# Minibinder designs against a cyclic nucleotide-binding domain-containing protein from Hyphomicrobiales

Target sequence: MALDDDILLLRKIATFRVLGPDALRVLAISSEKVHLRAGDVLFEEGEPADSAYIVIAGAVRMRRAIDKTLDEPTVVEEGALIGESALIVETHRPASAIAIQPCTLFKISRGVFMRMLESDVEAARSLRDMITRRLNAALDDLDTVLPRFEQKA

Starting binder: MTEEEVRELLIEIQKEFRKKYGLSDPSEEEIKEHVDNALKGAKKLPFFENEEEKYIFGLALIILDFEEFLRLR

The two are predicted to dock like this:
Amino acid sequence: MALDDDILLLRKIATFRVLGPDALRVLAISSEKVHLRAGDVLFEEGEPADSAYIVIAGAVRMRRAIDKTLDEPTVVEEGALIGESALIVETHRPASAIAIQPCTLFKISRGVFMRMLESDVEAARSLRDMITRRLNAALDDLDTVLPRFEQKA
Amino acid sequence: MTEEEVRELLIEIQKEFRKKYGLSDPSEEEIKEHVDNALKGAKKLPFFENEEEKYIFGLALIILDFEEFLRLR
Repeated sequence: MALDDDILLLRKIATFRVLGPDALRVLAISSEKVHLRAGDVLFEEGEPADSAYIVIAGAVRMRRAIDKTLDEPTVVEEGALIGESALIVETHRPASAIAIQPCTLFKISRGVFMRMLESDVEAARSLRDMITRRLNAALDDLDTVLPRFEQKA
Repeated sequence: MTEEEVRELLIEIQKEFRKKYGLSDPSEEEIKEHVDNALKGAKKLPFFENEEEKYIFGLALIILDFEEFLRLR
């Protein structure tokens, strides 16, 4: 896939849409594609996470060992972003990811992502604002938590 | 708030969030490490105007991790 096509792919993803063209170009140039056959394991639950993936083609099943029901595994398809938090935070995979058909994924490492943010202040600010807005939305139902921070913000 | 006060608050919020959503209950050491990693991530970013913005962003990174997890349910 040509560089321009990779940039267009990134712009379709909500997380990366807030980034300007220079930031998207850095991500596109510095990232790689991953190809999986049906049944291939992308990563295991509990594994250290150092990257995020965008599904370009195919489908990936996400499954946790602790799920009490197995009748509705989560399937993510073209356009999905997997492992978003790993782009900034050293964390662990919350579920196993297994290709259920041939897949092509775009892999963005934390090193690449953070280097882009260090070199592009506007990209970093746009990302901060987007993530902060998501925090506020996620905490609307946590009445005991938000007041502790609202006094400081 | 001092950084130590923020760390304690983030640890408590993480525990409350995990309990509310039935998530795994990691060791105290793992929880502290997660908070440290989130704050470390926030501190690497050069655009914050003050320490409180860094701390709020650290909380956002912790919640982002849980938000992704909740979508998998």

Every structure and effect on binding described here was computed, not measured in an experiment.

## Candidate 1

The binder substitutions L9→I, L64→M and L72→F left predicted binding about the same, and the starting design was retained. In the first helix, I9 kept target F149 but lost R148. In the third, M64 reached target I131 and R134, while F72 lay against target M62, T74 and P94 without leucine's backbone hydrogen bond to T74. Gains and losses may have cancelled.

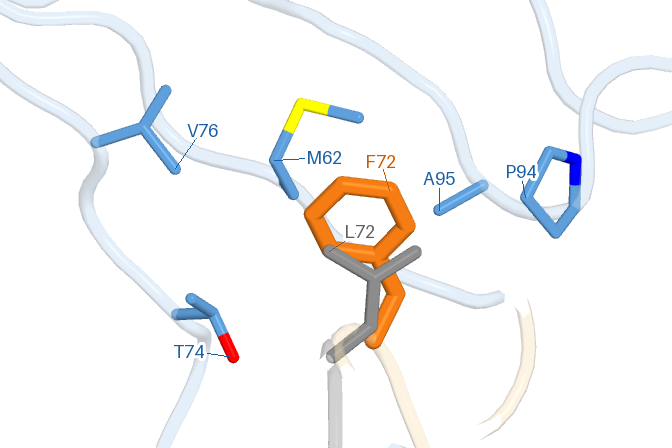
L72→F near target M62, T74 and P94, with the old side chain gray, the new one orange and target residues blue. Throughout, dashed lines are the polar contacts of just the one model drawn; some don't hold up in repeat predictions, and the text doesn't count them.

## Candidate 2

Combining I63→V, L64→M and R73→Q had a neutral predicted effect and was not adopted. The shorter V63 held target L135 but no longer reached L139, and M64 again extended to target I131 and R134. At the binder's end, Q73 hydrogen-bonded to target R64, which arginine had simply rested against.

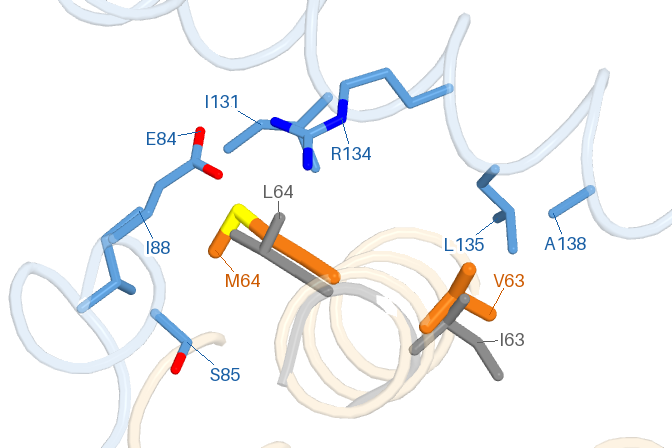
L64→M and I63→V with target E84, S85, I131, R134 and L135.

## Candidate 3

With K20→I and N37→L, predicted binding was essentially unchanged, so neither was kept. Both nonpolar replacements gave up hydrogen bonds to the target backbone, at D141 and E90 respectively, while still touching target L142 and E90. A new salt bridge from binder K44 to target E90 may have compensated.

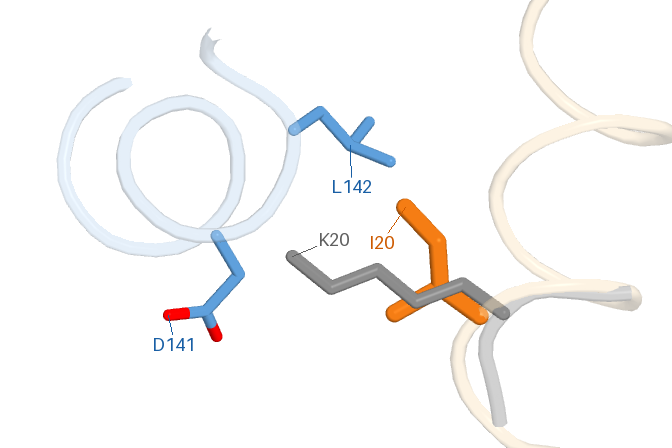
K20→I beside target D141 and L142, with the old binder laid onto the new pose.

## Candidate 4

K40→Y and F47→S made no appreciable predicted difference and were set aside. Y40, in the second helix, lost lysine's salt bridge to target E90. In the following loop, S47 replaced the ring's contacts with target A124 and R128 by a backbone hydrogen bond to R128. Neither original side chain appeared indispensable.

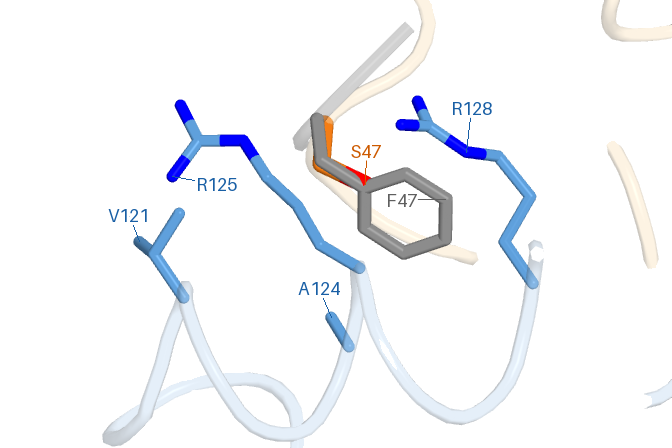
F47→S near target V121, A124, R125 and R128.

## Candidate 5

The predicted effect of M1→Y, I13→L and F57→L was also neutral, leaving the starting design in place. Y1 and L13 only grazed the target, losing contacts with its K152 and with its V145 and F149, respectively. L57 still met target R128 and I131, suggesting that this contact did not require an aromatic ring.

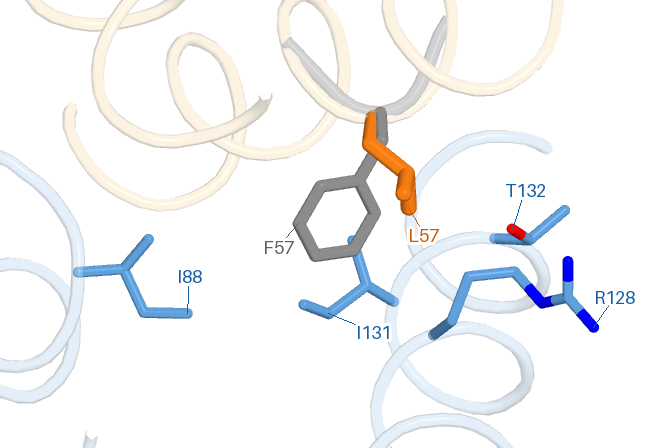
F57→L with target I88, R128, I131 and T132.

## Candidate 6

F57→Y with I63→W was predicted to bind about as well as the best design so far and did not replace it. Y57 preserved the contacts with target R128 and I131. The bulky W63 spread over target R134, L135 and A138 and hydrogen-bonded to the R134 backbone. There was evidently room for it, though binder M1, K44 and M45's predecessor L45 each lost a contact.

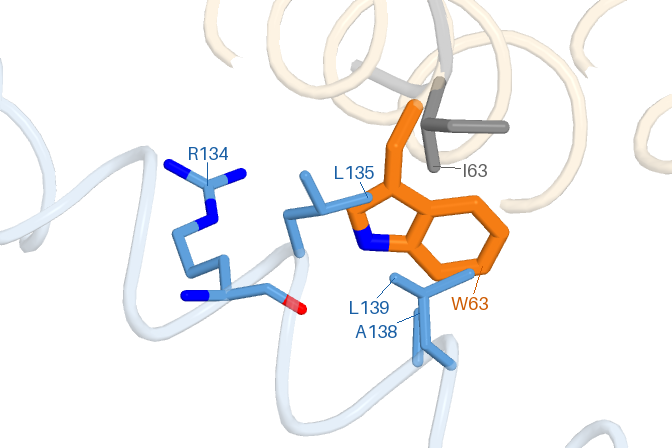
I63→W along target R134, L135, A138 and L139.

## Candidate 7

For E16→Y, A60→V and L61→Y, the predicted effect was negative, and all were discarded. The complex could not be modelled reliably, so the new contacts were unknown. Binder E16 had paired with target R148, A60 had sat against target I131 and L135, and L61 against target I88 and V89. Enlarging two neighboring interface residues may have caused crowding.

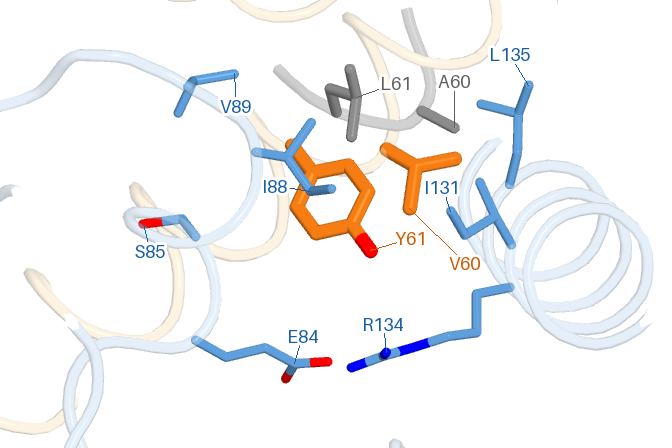
L61→Y and A60→V among target I88, V89, I131 and L135.

## Candidate 8

Carrying D65→V and L72→F, this candidate was predicted to bind more tightly and became the best design so far. V65 traded hydrogen bonds to target S85 and T91 for contact with S85 and V89. F72 added target R64, T74 and A95 to leucine's packing partners, M62 and P94, and its backbone hydrogen bond moved from T74 to R64. The broad ring plausibly covered this patch better, but it had brought no net gain in candidate 1, so it could not take sole credit.

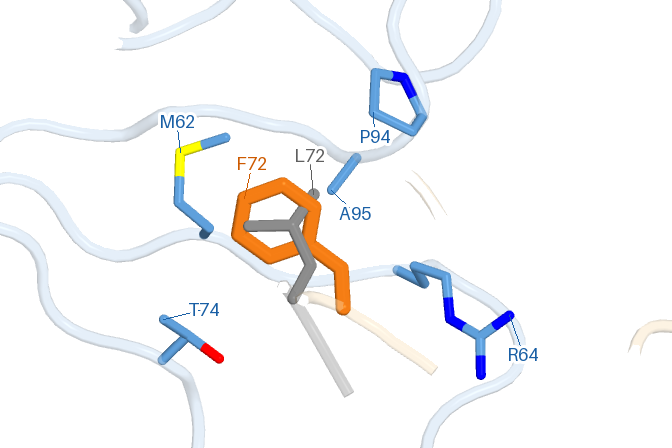
L72→F with target M62, R64, T74, P94 and A95.

## Candidate 9

F57→E and F72→N had a strongly negative predicted effect and were rejected. No dependable binding arrangement emerged. Binder F57 had covered target R128 and I131, and F72 the patch around target M62 and P94. Replacing both rings with polar groups probably sacrificed too much nonpolar contact, even with R128 near the new glutamate.

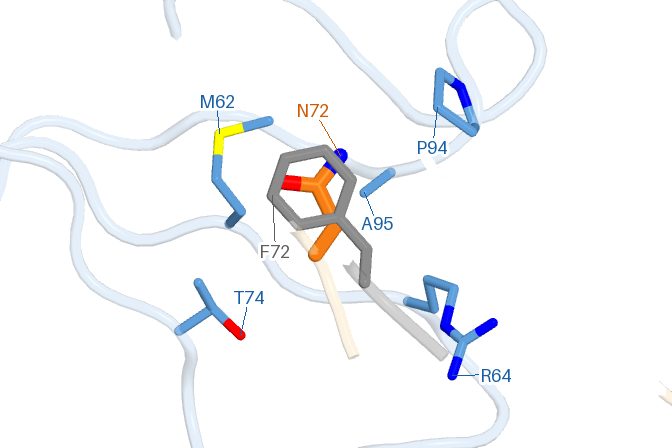
F72→N near target M62, R64, T74, P94 and A95.

## Candidate 10

After L61→I and F72→Y, the binder was predicted to bind more weakly, and neither was retained. I61 kept target I88 and V89. Y72 kept most of phenylalanine's partners but lost target R64, including the backbone hydrogen bond, and binder K40 lost its salt bridge to target E90. The added hydroxyl or altered branching may have disturbed the fit.

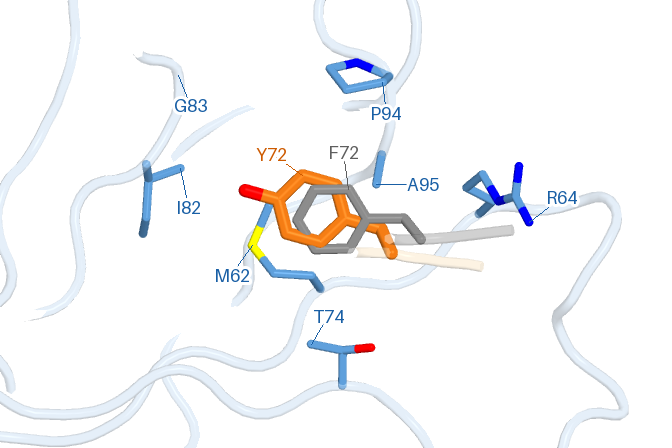
F72→Y with target M62, R64, T74, P94 and A95.

## Candidate 11

The pair E16→Q and F69→M had a negative predicted effect and was dropped. Neutral Q16 gave up the salt bridge to target R148 and only brushed L142 and L146. M69, in the third helix, found no lasting partner where phenylalanine had touched target P94. A flat ring may suit proline better than a flexible chain does.

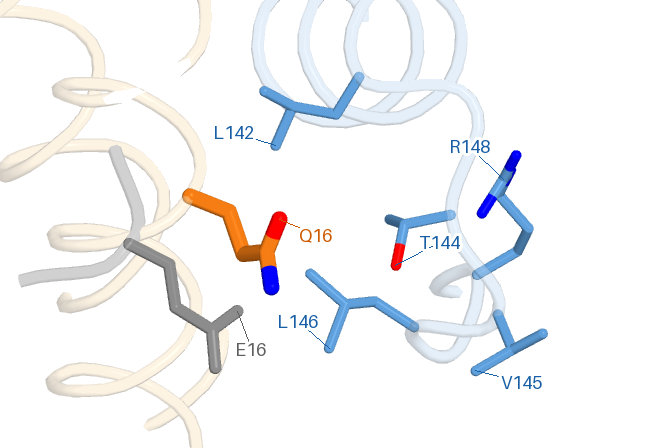
E16→Q near target L142, L146 and R148.

## Candidate 12

E53→S, I63→V and L64→R were predicted to make the binder bind more weakly and were not carried forward. S53 lost a marginal contact with target R128, and V63 kept target L135. Binder R64 formed a salt bridge with target E84 but lost S85 and came close to the positively charged target R134. The binder also shifted. Repulsion seemed a plausible cause, since uncharged methionine had been tolerated here.

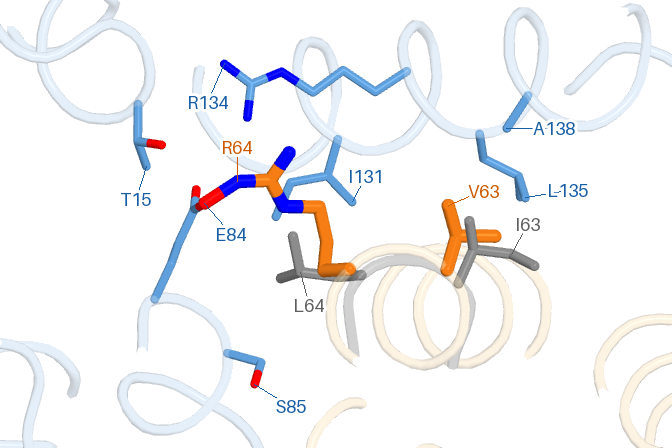
L64→R and I63→V with target E84, S85, R134 and L135.

## Candidate 13

Together, L59→I, V65→S and F69→A gave a negative predicted effect, so the best design so far stood. I59 kept target L135 but lost F149, S65 lost target V89 and scarcely reached S85, and A69 lost target P94. Binder F72 also came away from target R64 and T74. Thinner packing along the third helix was the likely cost.

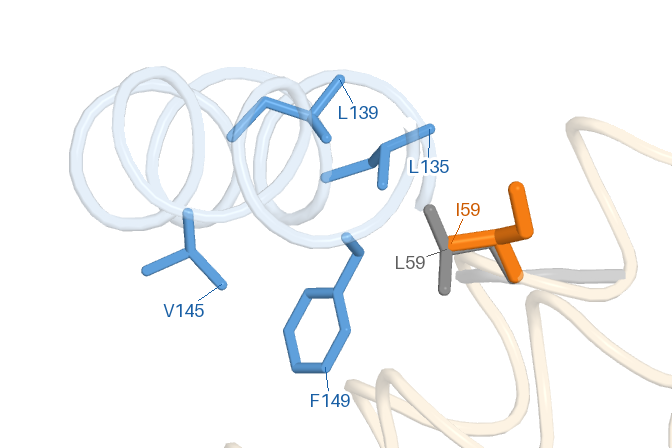
L59→I near target L135, L139, V145 and F149.

## Candidate 14

With E16→Q and F47→G, the binder was predicted to bind much more tightly, and both were carried forward. Q16 exchanged the salt bridge to target R148 for contact with V145. G47 lost the ring's contacts with target V121 and A124 but kept a backbone hydrogen bond to R128, while binder P46 gained target L117, E118 and V121.

Glycine's flexibility may have let the loop settle closer. Q16 had appeared in the weaker candidate 11 and S47 in the neutral candidate 4, which pointed toward glycine specifically without isolating its effect.

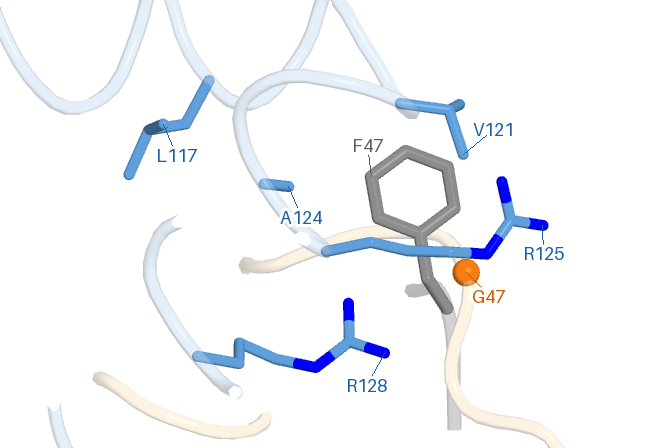
F47→G with target L117, V121, A124 and R128.

## Candidate 15

The predicted effect of L10→M, G41→A and L45→M was positive, making this the best design so far. Position 10 had no persistent target contact before or after. In the second helix, A41 rested against target I88 and V89, where glycine had only skimmed I88 and M114. M45 exchanged target M114 for A124 while keeping L117 and R128. Alanine may have filled a small gap and steadied its helix.

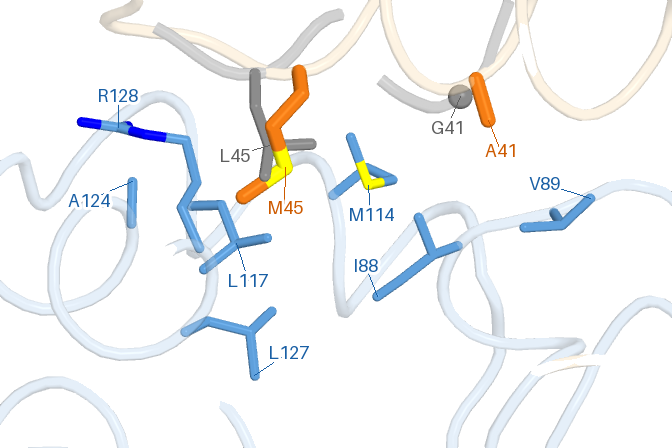
L45→M and G41→A among target I88, V89, M114, L117, A124 and R128.

## Candidate 16

This candidate, with L9→F, Y21→K and I56→S, was predicted to bind more weakly and was abandoned. F9 gained firm contact with target P147 and F149, K21 lost a faint one with target D141, and S56 met target F149 where isoleucine had grazed T132 and L135. Binder F17, P46 and L64 each lost a partner, but the contacts did not clearly explain the decline.

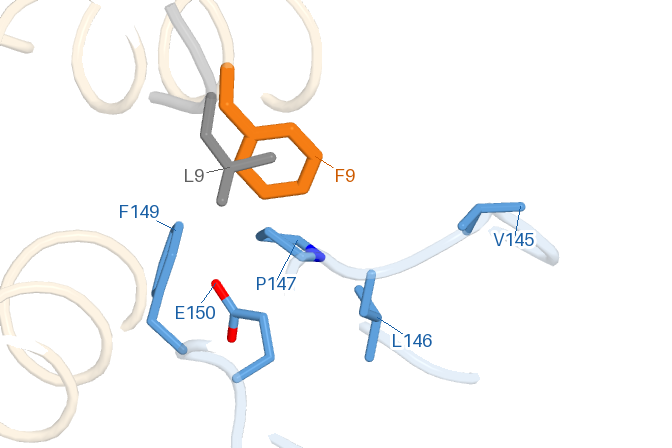
L9→F near target L146, P147 and F149.

## Candidate 17

E5→Y, K20→Y and V65→D had a positive predicted effect and were all kept. Y5 lightly touched target P147, where glutamate had had no partner, and Y20 lay against target L142, whereas lysine had met D141. D65 restored the hydrogen bonds to target S85 and T91 while retaining V89. Since both leaving and regaining aspartate had accompanied gains, the other substitutions may have mattered more each time.

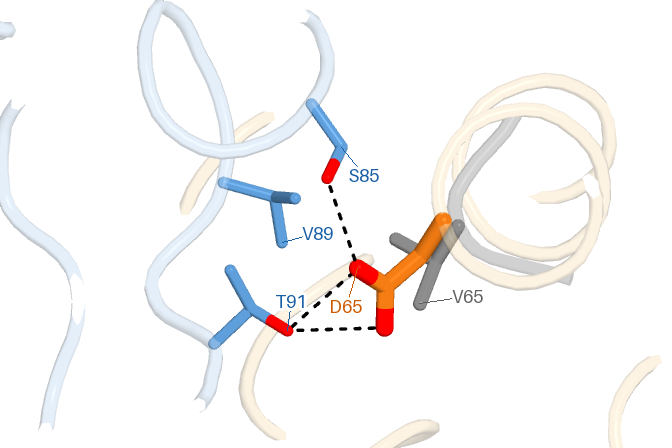
V65→D with target S85, V89 and T91.

## Candidate 18

The predicted effect was negative for E33→Q, F72→Q and R73→Y, and none was adopted. Q33 lost a faint contact with target H92. Q72 kept target V76 and hydrogen-bonded to the L81 backbone but lost M62, T74 and R64. Y73 moved from target R64 to M62, P94 and A95, apparently without making up for the missing phenylalanine.

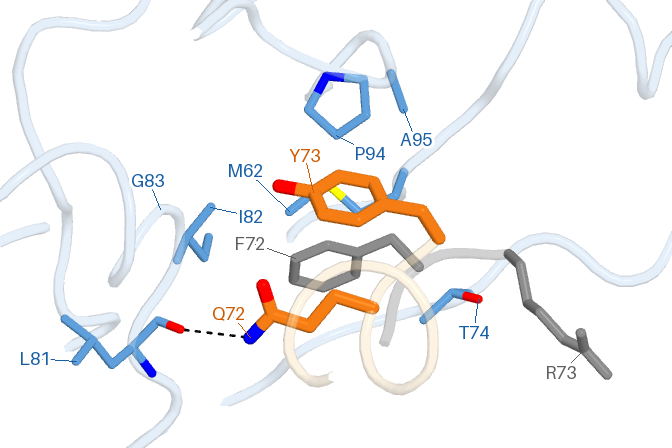
F72→Q and R73→Y with target M62, T74, L81, P94 and A95.

## The final design and what the target favors

Candidate 17 was the best overall, with a confidently modelled interface, and was predicted to bind much more tightly than the start. It carried E5→Y, L10→M, E16→Q, K20→Y, G41→A, L45→M, F47→G and L72→F.

Final binder: MTEEYVRELMIEIQKQFRKYYGLSDPSEEEIKEHVDNALKAAKKMPGFENEEEKYIFGLALIILDFEEFLRFR

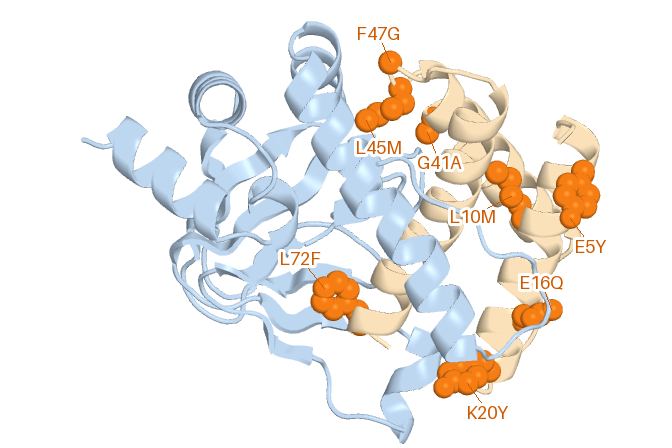
The final complex, with the target pale blue, the binder pale orange and side chains that differ from the start as orange spheres.

The predictions favored a largely nonpolar face on the binder's third helix: F57, L59, A60 and I63 against target I131 and L135, L61 against target I88, and an uncharged residue at 64. They favored phenylalanine at 69, over target P94, and at 72, over target M62 and T74. Binder D65 suited the hydroxyls of target S85 and T91, although valine was also accommodated, and binder E67 paired with target R134.

Elsewhere, the favored design placed a small A41 against target I88 and V89, and a flexible M45–P46–G47 loop beside target L117 and R128. Binder I13, F17 and Y20 covered the nonpolar stretch from target A138 to L146, with Q16 hydrogen-bonded to T144.

Because substitutions were always combined, the cautions remained inferences. The predictions disfavored designs with polar replacements for F57 or F72, loss of the F69 ring, a positive charge at 64 beside target R134, or added bulk at both 60 and 61.